# Designing a minibinder for a nuclear transport factor 2 family protein

The target is a nuclear transport factor 2 family protein from Alteromonadales.

Target sequence: MSLTAATQTSLCNQFVDLYARLNRSNITELGSLYDNDVEFIDPLHHISGLNSLTTYFENLYANVKSIQFEIHHQVELSNEAFLYWTMLLEHPKLNRGEPIEVSGHTHLRFAHKIHYHRDYFDSGQMLYQHLPMLGSAIRYINSKVGQ

Starting binder: MSEEERKFREKFESVTEPNEQMFNLFYNVYKNSKDADDFLTIIQGWGDILGAPEMYEEIGKKMQELLR

Backbone model:
Amino acid sequence: MSLTAATQTSLCNQFVDLYARLNRSNITELGSLYDNDVEFIDPLHHISGLNSLTTYFENLYANVKSIQFEIHHQVELSNEAFLYWTMLLEHPKLNRGEPIEVSGHTHLRFAHKIHYHRDYFDSGQMLYQHLPMLGSAIRYINSKVGQ
Amino acid sequence: MSEEERKFREKFESVTEPNEQMFNLFYNVYKNSKDADDFLTIIQGWGDILGAPEMYEEIGKKMQELLR
Repeated sequence: MSLTAATQTSLCNQFVDLYARLNRSNITELGSLYDNDVEFIDPLHHISGLNSLTTYFENLYANVKSIQFEIHHQVELSNEAFLYWTMLLEHPKLNRGEPIEVSGHTHLRFAHKIHYHRDYFDSGQMLYQHLPMLGSAIRYINSKVGQ
Repeated sequence: MSEEERKFREKFESVTEPNEQMFNLFYNVYKNSKDADDFLTIIQGWGDILGAPEMYEEIGKKMQELLR
């Protein structure tokens, strides 16, 4: 019998599929991807354990208008993966409710499930890039004058 | 460091322990907010995103009072 691993959904593809459809009603599905002892790290957080991670996501998705991920590129290895993405974040109290765009990438380590998840993104991009249009024009002018 | 930034830091450190990442966020929001009420609203939004809504609101309200 021939089993072709290429015809089954990899853990990396399962990760992409879940994050594409994640919302406040299905956060517990994170358990299908992550080990109970997962370490989840980004520039602003360090979360240990699936229970804490689930609580963090439940609070996040309850308070935002939307979070959307677009995965541009993924590289899969036997026990790790790298995913390159753009996130669009909408919160009614931020950026006048308009999308905040953050580009970054994720490093996953796994066996059967993910035990290590680390996001890499510029926190300044997330927190500050959506400055008022006047501020953006000033930065553009300053960059041209400095040439 | 500008005098405005120095004065803001003194207020910030009077209401919470030193934290450079939080200071930079608060100061940037201050510089880009319309008034003290707008400042608090934006801080609350970031508290939601950063997973510490109660802490950010508490510190944000103390800063709001100092900025009025």

The structures here are modelled, so every effect on binding is a prediction rather than a measurement.

## Helices 2 and 3 of the binder

The first variant changes binder leucine 25 to asparagine and is predicted to impair binding. Leu25, in helix 2, rests against target Leu127 while its backbone hydrogen-bonds to target Tyr128. Asparagine bonds to Tyr128 through its side chain, but the Leu127 packing disappears and the binder shifts. The lost hydrophobic contact may outweigh the polar gain.

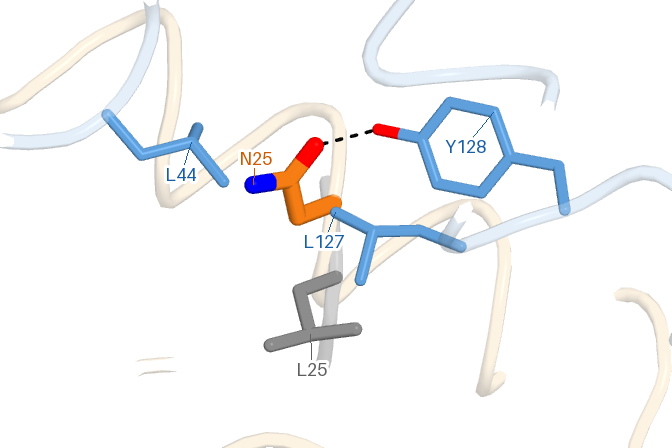
Leucine 25 to asparagine, with the old side chain gray, the new one orange, and target Leu44, Leu127 and Tyr128 blue. Dashes in these pictures mark polar contacts in a single prediction; some don't hold up in repeat predictions, and the text doesn't count them.

Back on the starting design, isoleucine 42 to valine, aspartate 48 to proline and glycine 51 to alanine are together expected to hurt badly. No reliable bound structure emerges. Asp48, in helix 3, had touched target Asn63 and hydrogen-bonded to target His91. Proline lacks that polar group and tends to break helices, making it a plausible but unproven culprit.

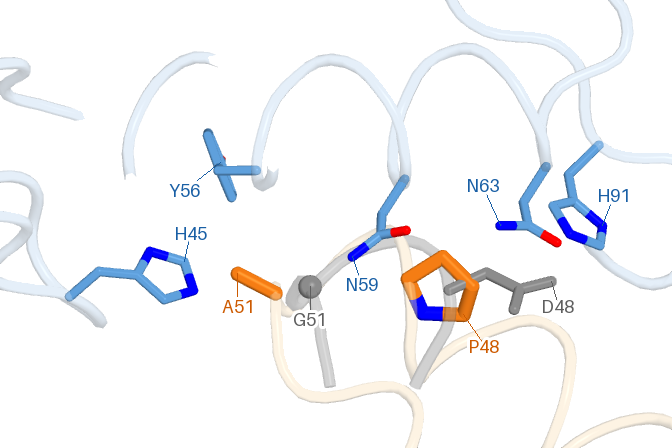
Aspartate 48 to proline and glycine 51 to alanine, near target His45, Tyr56, Asn63 and His91.

With glutamine 21 to glutamate, glycine 45 to tyrosine and leucine 50 to glutamine, the modelled interaction gets much weaker, and the binder's placement is uncertain. Gly45 had just grazed target His91, Lys93 and Leu94, where a ring may not fit. Leu50 had leaned on target Leu44, a poor partner for a polar amide.

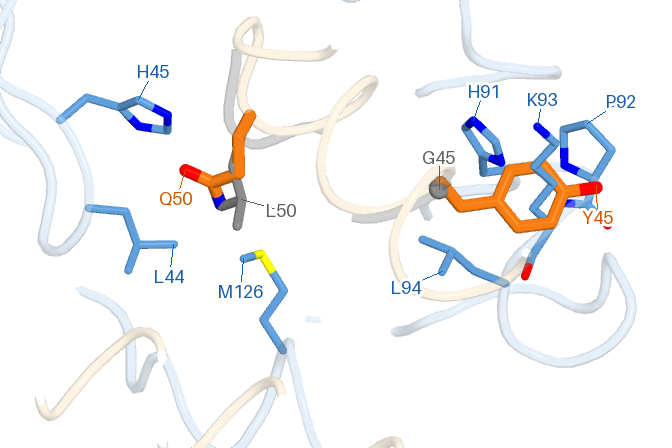
Leucine 50 to glutamine and glycine 45 to tyrosine, laid onto the earlier pose beside target Leu44, His45, His91 and Lys93.

Combining asparagine 32 to glutamine, glutamine 44 to asparagine and aspartate 48 to arginine is predicted to be damaging. The shorter Asn44 loses the hydrogen bond to target Lys93, and Arg48 loses the one to target His91. The binder shifts and forms new bonds, including one from its Gln32 backbone to target Arg139, but these apparently do not compensate.

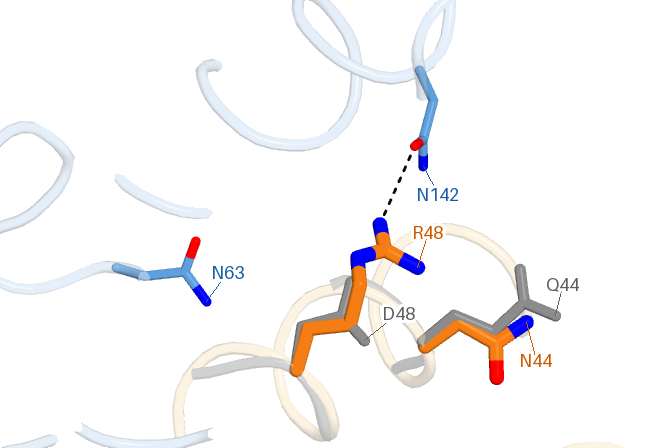
Aspartate 48 to arginine and glutamine 44 to asparagine, with the old binder laid onto the new pose near target Asn63 and Asn142.

Glutamine 44 to glutamate with tryptophan 46 to tyrosine is predicted to improve binding. Glu44 turns the hydrogen bond with target Lys93 into a salt bridge between opposite charges. Tyr46 gives up tryptophan's contacts with target Ile100 and Met126, but still lies against Leu94, Leu127 and His130, adding hydrogen bonds to His130 and the Leu127 backbone. Either mutation could supply the gain, and both carry forward in the best design so far.

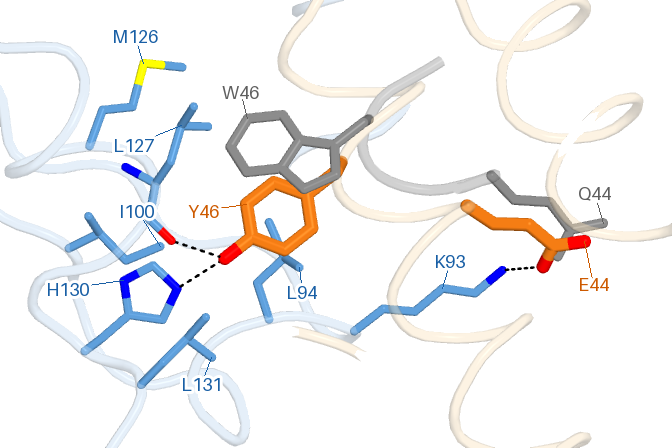
Tryptophan 46 to tyrosine and glutamine 44 to glutamate, among target Lys93, Leu94, Leu127 and His130.

## Around target Leu94 and Tyr128

Isoleucine 49 to aspartate is predicted to be severely damaging, leaving no dependable model of the complex. Ile49, in helix 3, nestles among target Leu89, His91, Leu94 and Met126. A carboxylate in this largely hydrophobic patch would probably shed its water and receive little in return.

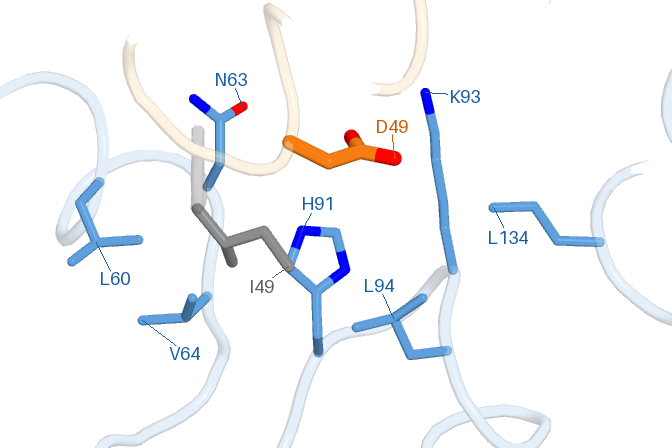
Isoleucine 49 to aspartate, with target Leu60, Val64, His91 and Leu94.

The modelled interaction also becomes far weaker with the pair leucine 25 to phenylalanine and asparagine 28 to alanine.

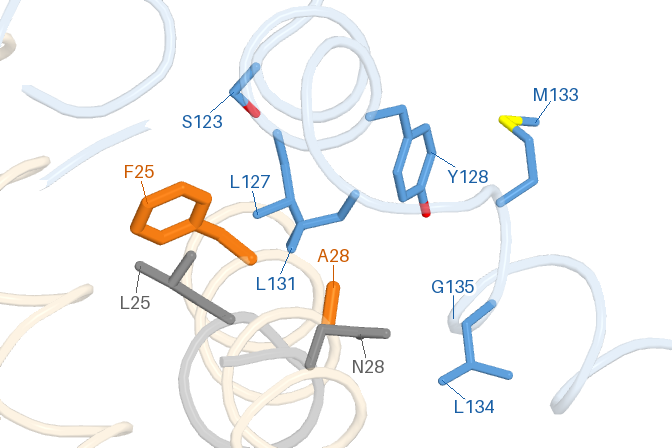
Asparagine 28 to alanine and leucine 25 to phenylalanine, near target Tyr128, Leu134 and Gly135.

Glycine 45 to leucine, made alone, is expected to hurt greatly. Where glycine only brushed the target's His91 to Leu94 loop, leucine presses on target Lys93 and Ile138. The binder moves, and helix 2 loses its backbone bond to target Tyr128 and its packing against Pro132 and Leu134. Having no side chain here probably lets helix 3 sit close to the loop.

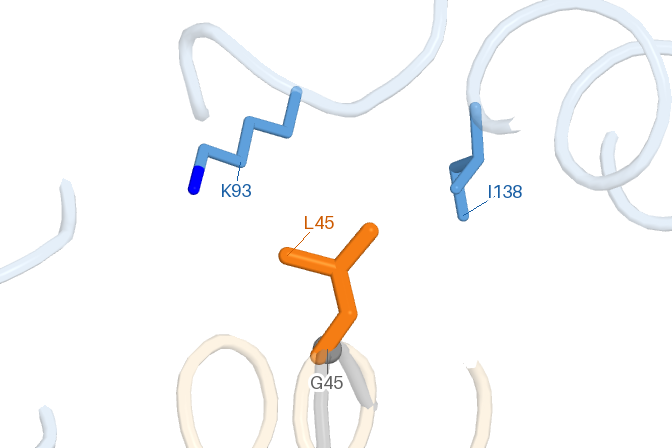
Glycine 45 to leucine, with the old binder laid onto the new pose beside target Lys93 and Ile138.

Changing glutamate 5 to asparagine and asparagine 24 to tyrosine is predicted to impair binding sharply, and the binder cannot be placed reliably. Glu5, in helix 1, had hydrogen-bonded to target Ser136, and Asn24, in helix 2, had touched target Ile138. Shorter reach at position 5 or extra bulk at 24 could be responsible.

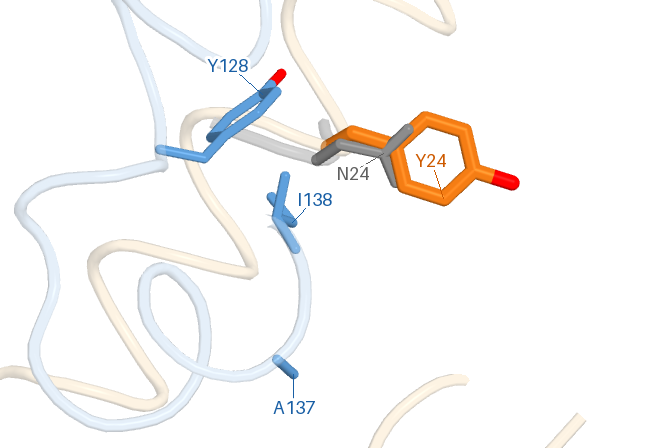
Asparagine 24 to tyrosine, near target Tyr128, Ala137 and Ile138.

Leucine 25 to asparagine returns, now alongside Glu44 and Tyr46, and is predicted to be advantageous. Asn25 keeps the backbone bond to target Tyr128 and replaces packing against that residue with a side-chain hydrogen bond. Elsewhere, binder Gln21 gains contact with target Leu44, while Tyr46 loses its bond to target His130 and Ile49 its contact with target Met126. In this background leucine no longer rests on target Leu127, so replacing it may cost less than before. The same mutation can thus have opposite effects in different designs. Asn25 joins the best design so far.

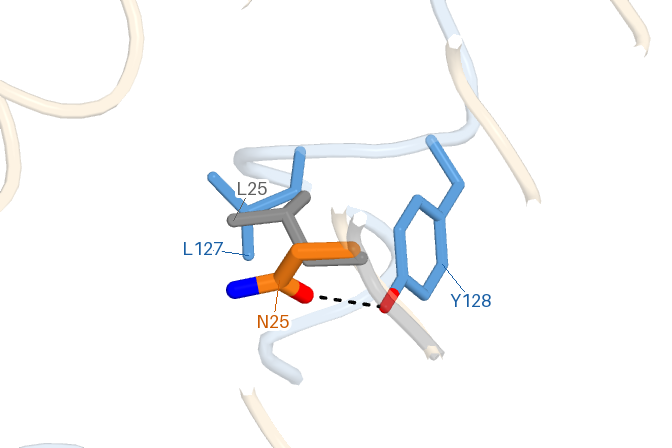
Leucine 25 to asparagine, with the old binder laid onto the new pose beside target Leu127 and Tyr128.

When tyrosine 30 to tryptophan, glutamate 44 to arginine and isoleucine 49 to leucine come together, the modelled interaction gets much weaker. Arg44 still touches target Lys93, but like charges replace the salt bridge. Leu49 keeps target Leu89 and Leu94 while losing His91. New contacts, including those of Trp30 with target Arg139, seem unable to offset these changes.

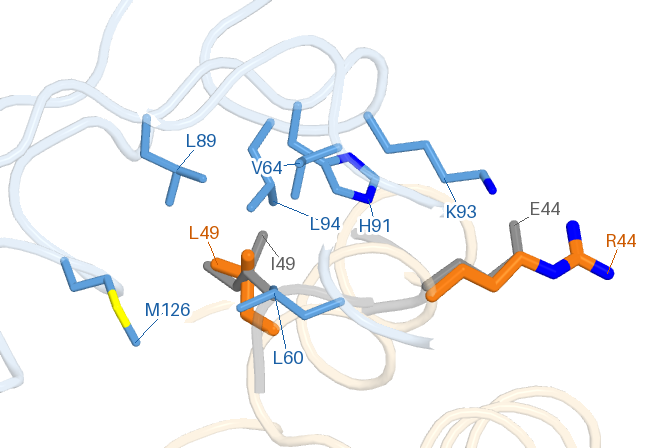
Isoleucine 49 to leucine and glutamate 44 to arginine, among target Leu89, His91, Lys93 and Leu94.

Lysine 31 to isoleucine, glycine 45 to glutamine and tyrosine 46 to asparagine are jointly predicted to be very damaging, with no convincing bound arrangement. Lys31 had no lasting target contact, so suspicion falls on helix 3. Glutamine may crowd position 45, and Asn46 lacks the ring that covered target Leu94 and Leu127.

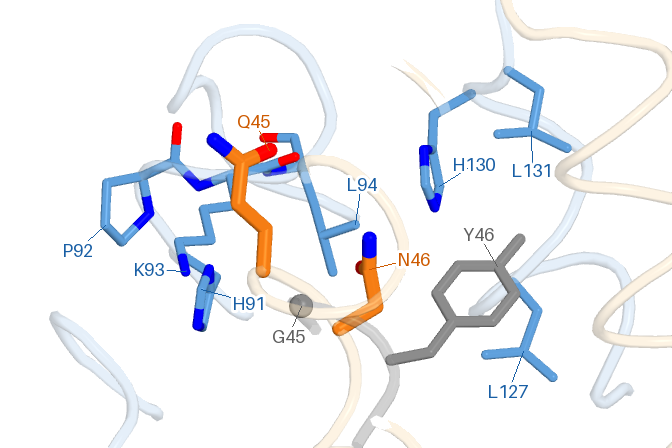
Tyrosine 46 to asparagine and glycine 45 to glutamine, laid onto the earlier pose near target Lys93, Leu94 and Leu127.

Asparagine 25 to valine is expected to hurt a great deal. The backbone bond to target Tyr128 survives, but valine cannot make the side-chain bond. Its branched shape also suits helices poorly, though the modest change in contacts does not fully explain so large an effect.

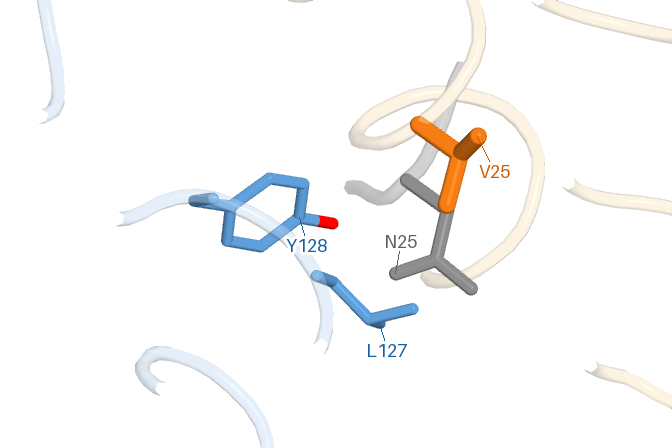
Asparagine 25 to valine, beside target Leu127 and Tyr128.

## Helix 3 and its flanking segments

Pairing glycine 45 to histidine with isoleucine 49 to arginine is predicted to impair binding heavily, and no trustworthy complex results. Histidine adds bulk beside the target's His91 loop, while arginine brings a long, charged chain to the patch around target Leu89 and Leu94. Either might be enough.

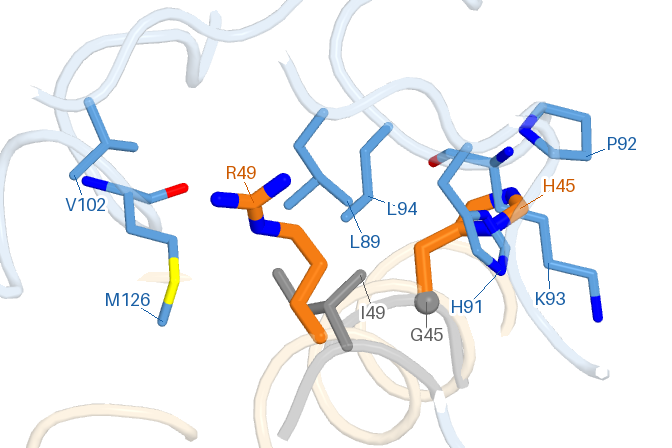
Isoleucine 49 to arginine and glycine 45 to histidine, laid onto the earlier pose among target Leu89, His91, Leu94 and Met126.

After lysine 34 to tyrosine and leucine 50 to histidine, the modelled interaction is far weaker and its geometry uncertain. Lys34 sits in a binder loop without a regular target partner, whereas Leu50 had lain against target Leu44 and Leu127. A polar ring between those leucines is the likelier problem.

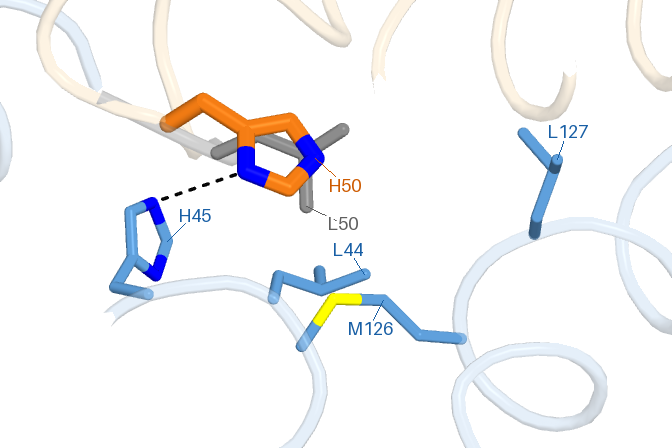
Leucine 50 to histidine, with target Leu44, His45, Met126 and Leu127.

A variant carrying lysine 34 to arginine, isoleucine 49 to tyrosine and glycine 51 to alanine is predicted to be highly damaging, again without a reliable placement. Tyrosine may be too large for isoleucine's niche beside target Leu89 and His91. Alanine could also strain the loop where Gly51 skimmed target His45 and Tyr56.

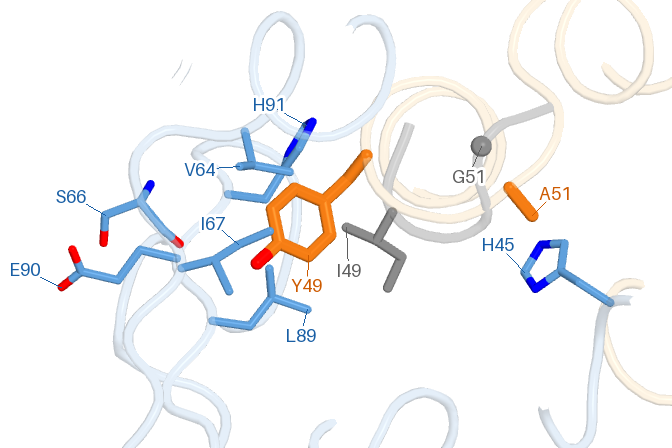
Isoleucine 49 to tyrosine and glycine 51 to alanine, laid onto the earlier pose near target His45, Val64, Leu89 and His91.

Serine 33 to valine, glutamate 58 to serine and glutamine 64 to arginine are together expected to help. Loop residue Ser33 had no persistent target contact, and valine now lightly meets the hydrophobic target Met133. Binder Ile42 also gains packing against target Leu94. Positions 58 and 64, in helix 4, make no lasting target contact before or after, so the contacts explain the gain only in part. All three mutations are kept.

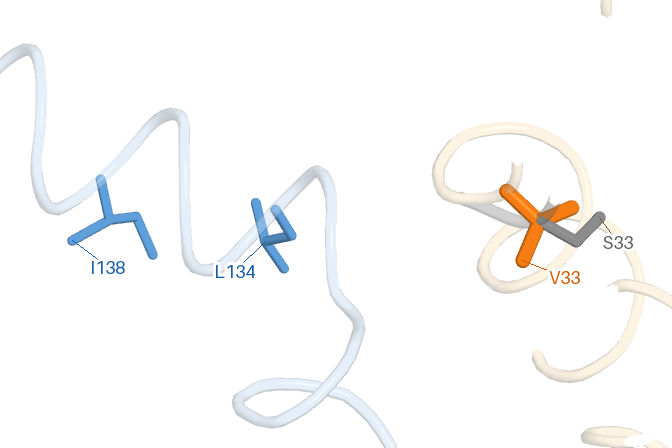
Serine 33 to valine, near target Leu134 and Ile138.

## The interface as a whole

The best design overall carries Asn25, Val33, Glu44, Tyr46, Ser58 and Arg64. Its interface is modelled with confidence, and it is predicted to bind far better than the starting design.

Final binder: MSEEERKFREKFESVTEPNEQMFNNFYNVYKNVKDADDFLTIIEGYGDILGAPEMYESIGKKMRELLR

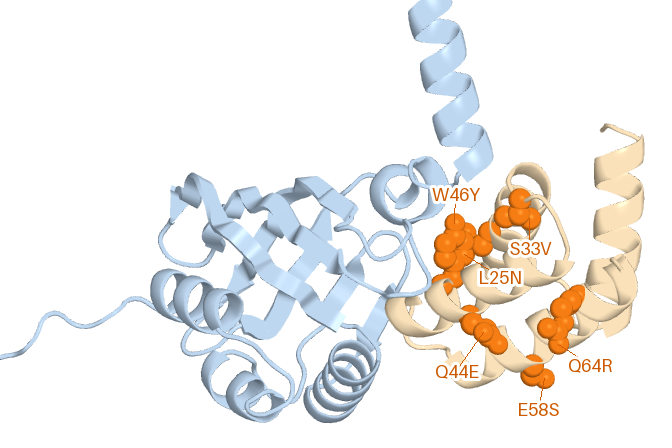
The final complex, with the target pale blue, the binder pale orange, and side chains that differ from the start as orange spheres.

The predictions favor a hydrophobic core on binder helix 3. Isoleucine at 49 fits against target Leu89, His91, Leu94 and Met126, and leucine at 50 against target Leu44 and Leu127. Isoleucine at 42 meets target Leu94 and Leu131. At 46, tyrosine offers both a ring for target Leu94 and Leu127 and a hydroxyl for the Leu127 backbone.

Around that core, they favor matched polar groups: an acid at 44 for target Lys93, aspartate at 48 for target His91 and, once Glu44 and Tyr46 are present, asparagine at 25 for target Tyr128. Binder Asn28, Val29 and Asn32 extend the interface along the target from Tyr128 to Leu134.

They also favor keeping glycine at 45 and avoiding aspartate at 49 and valine at 25. With less certainty, because these mutations come in combinations, they argue against arginine at 44 or 48, proline at 48, a small polar residue at 46, bulky side chains at 49 and polar ones at 50.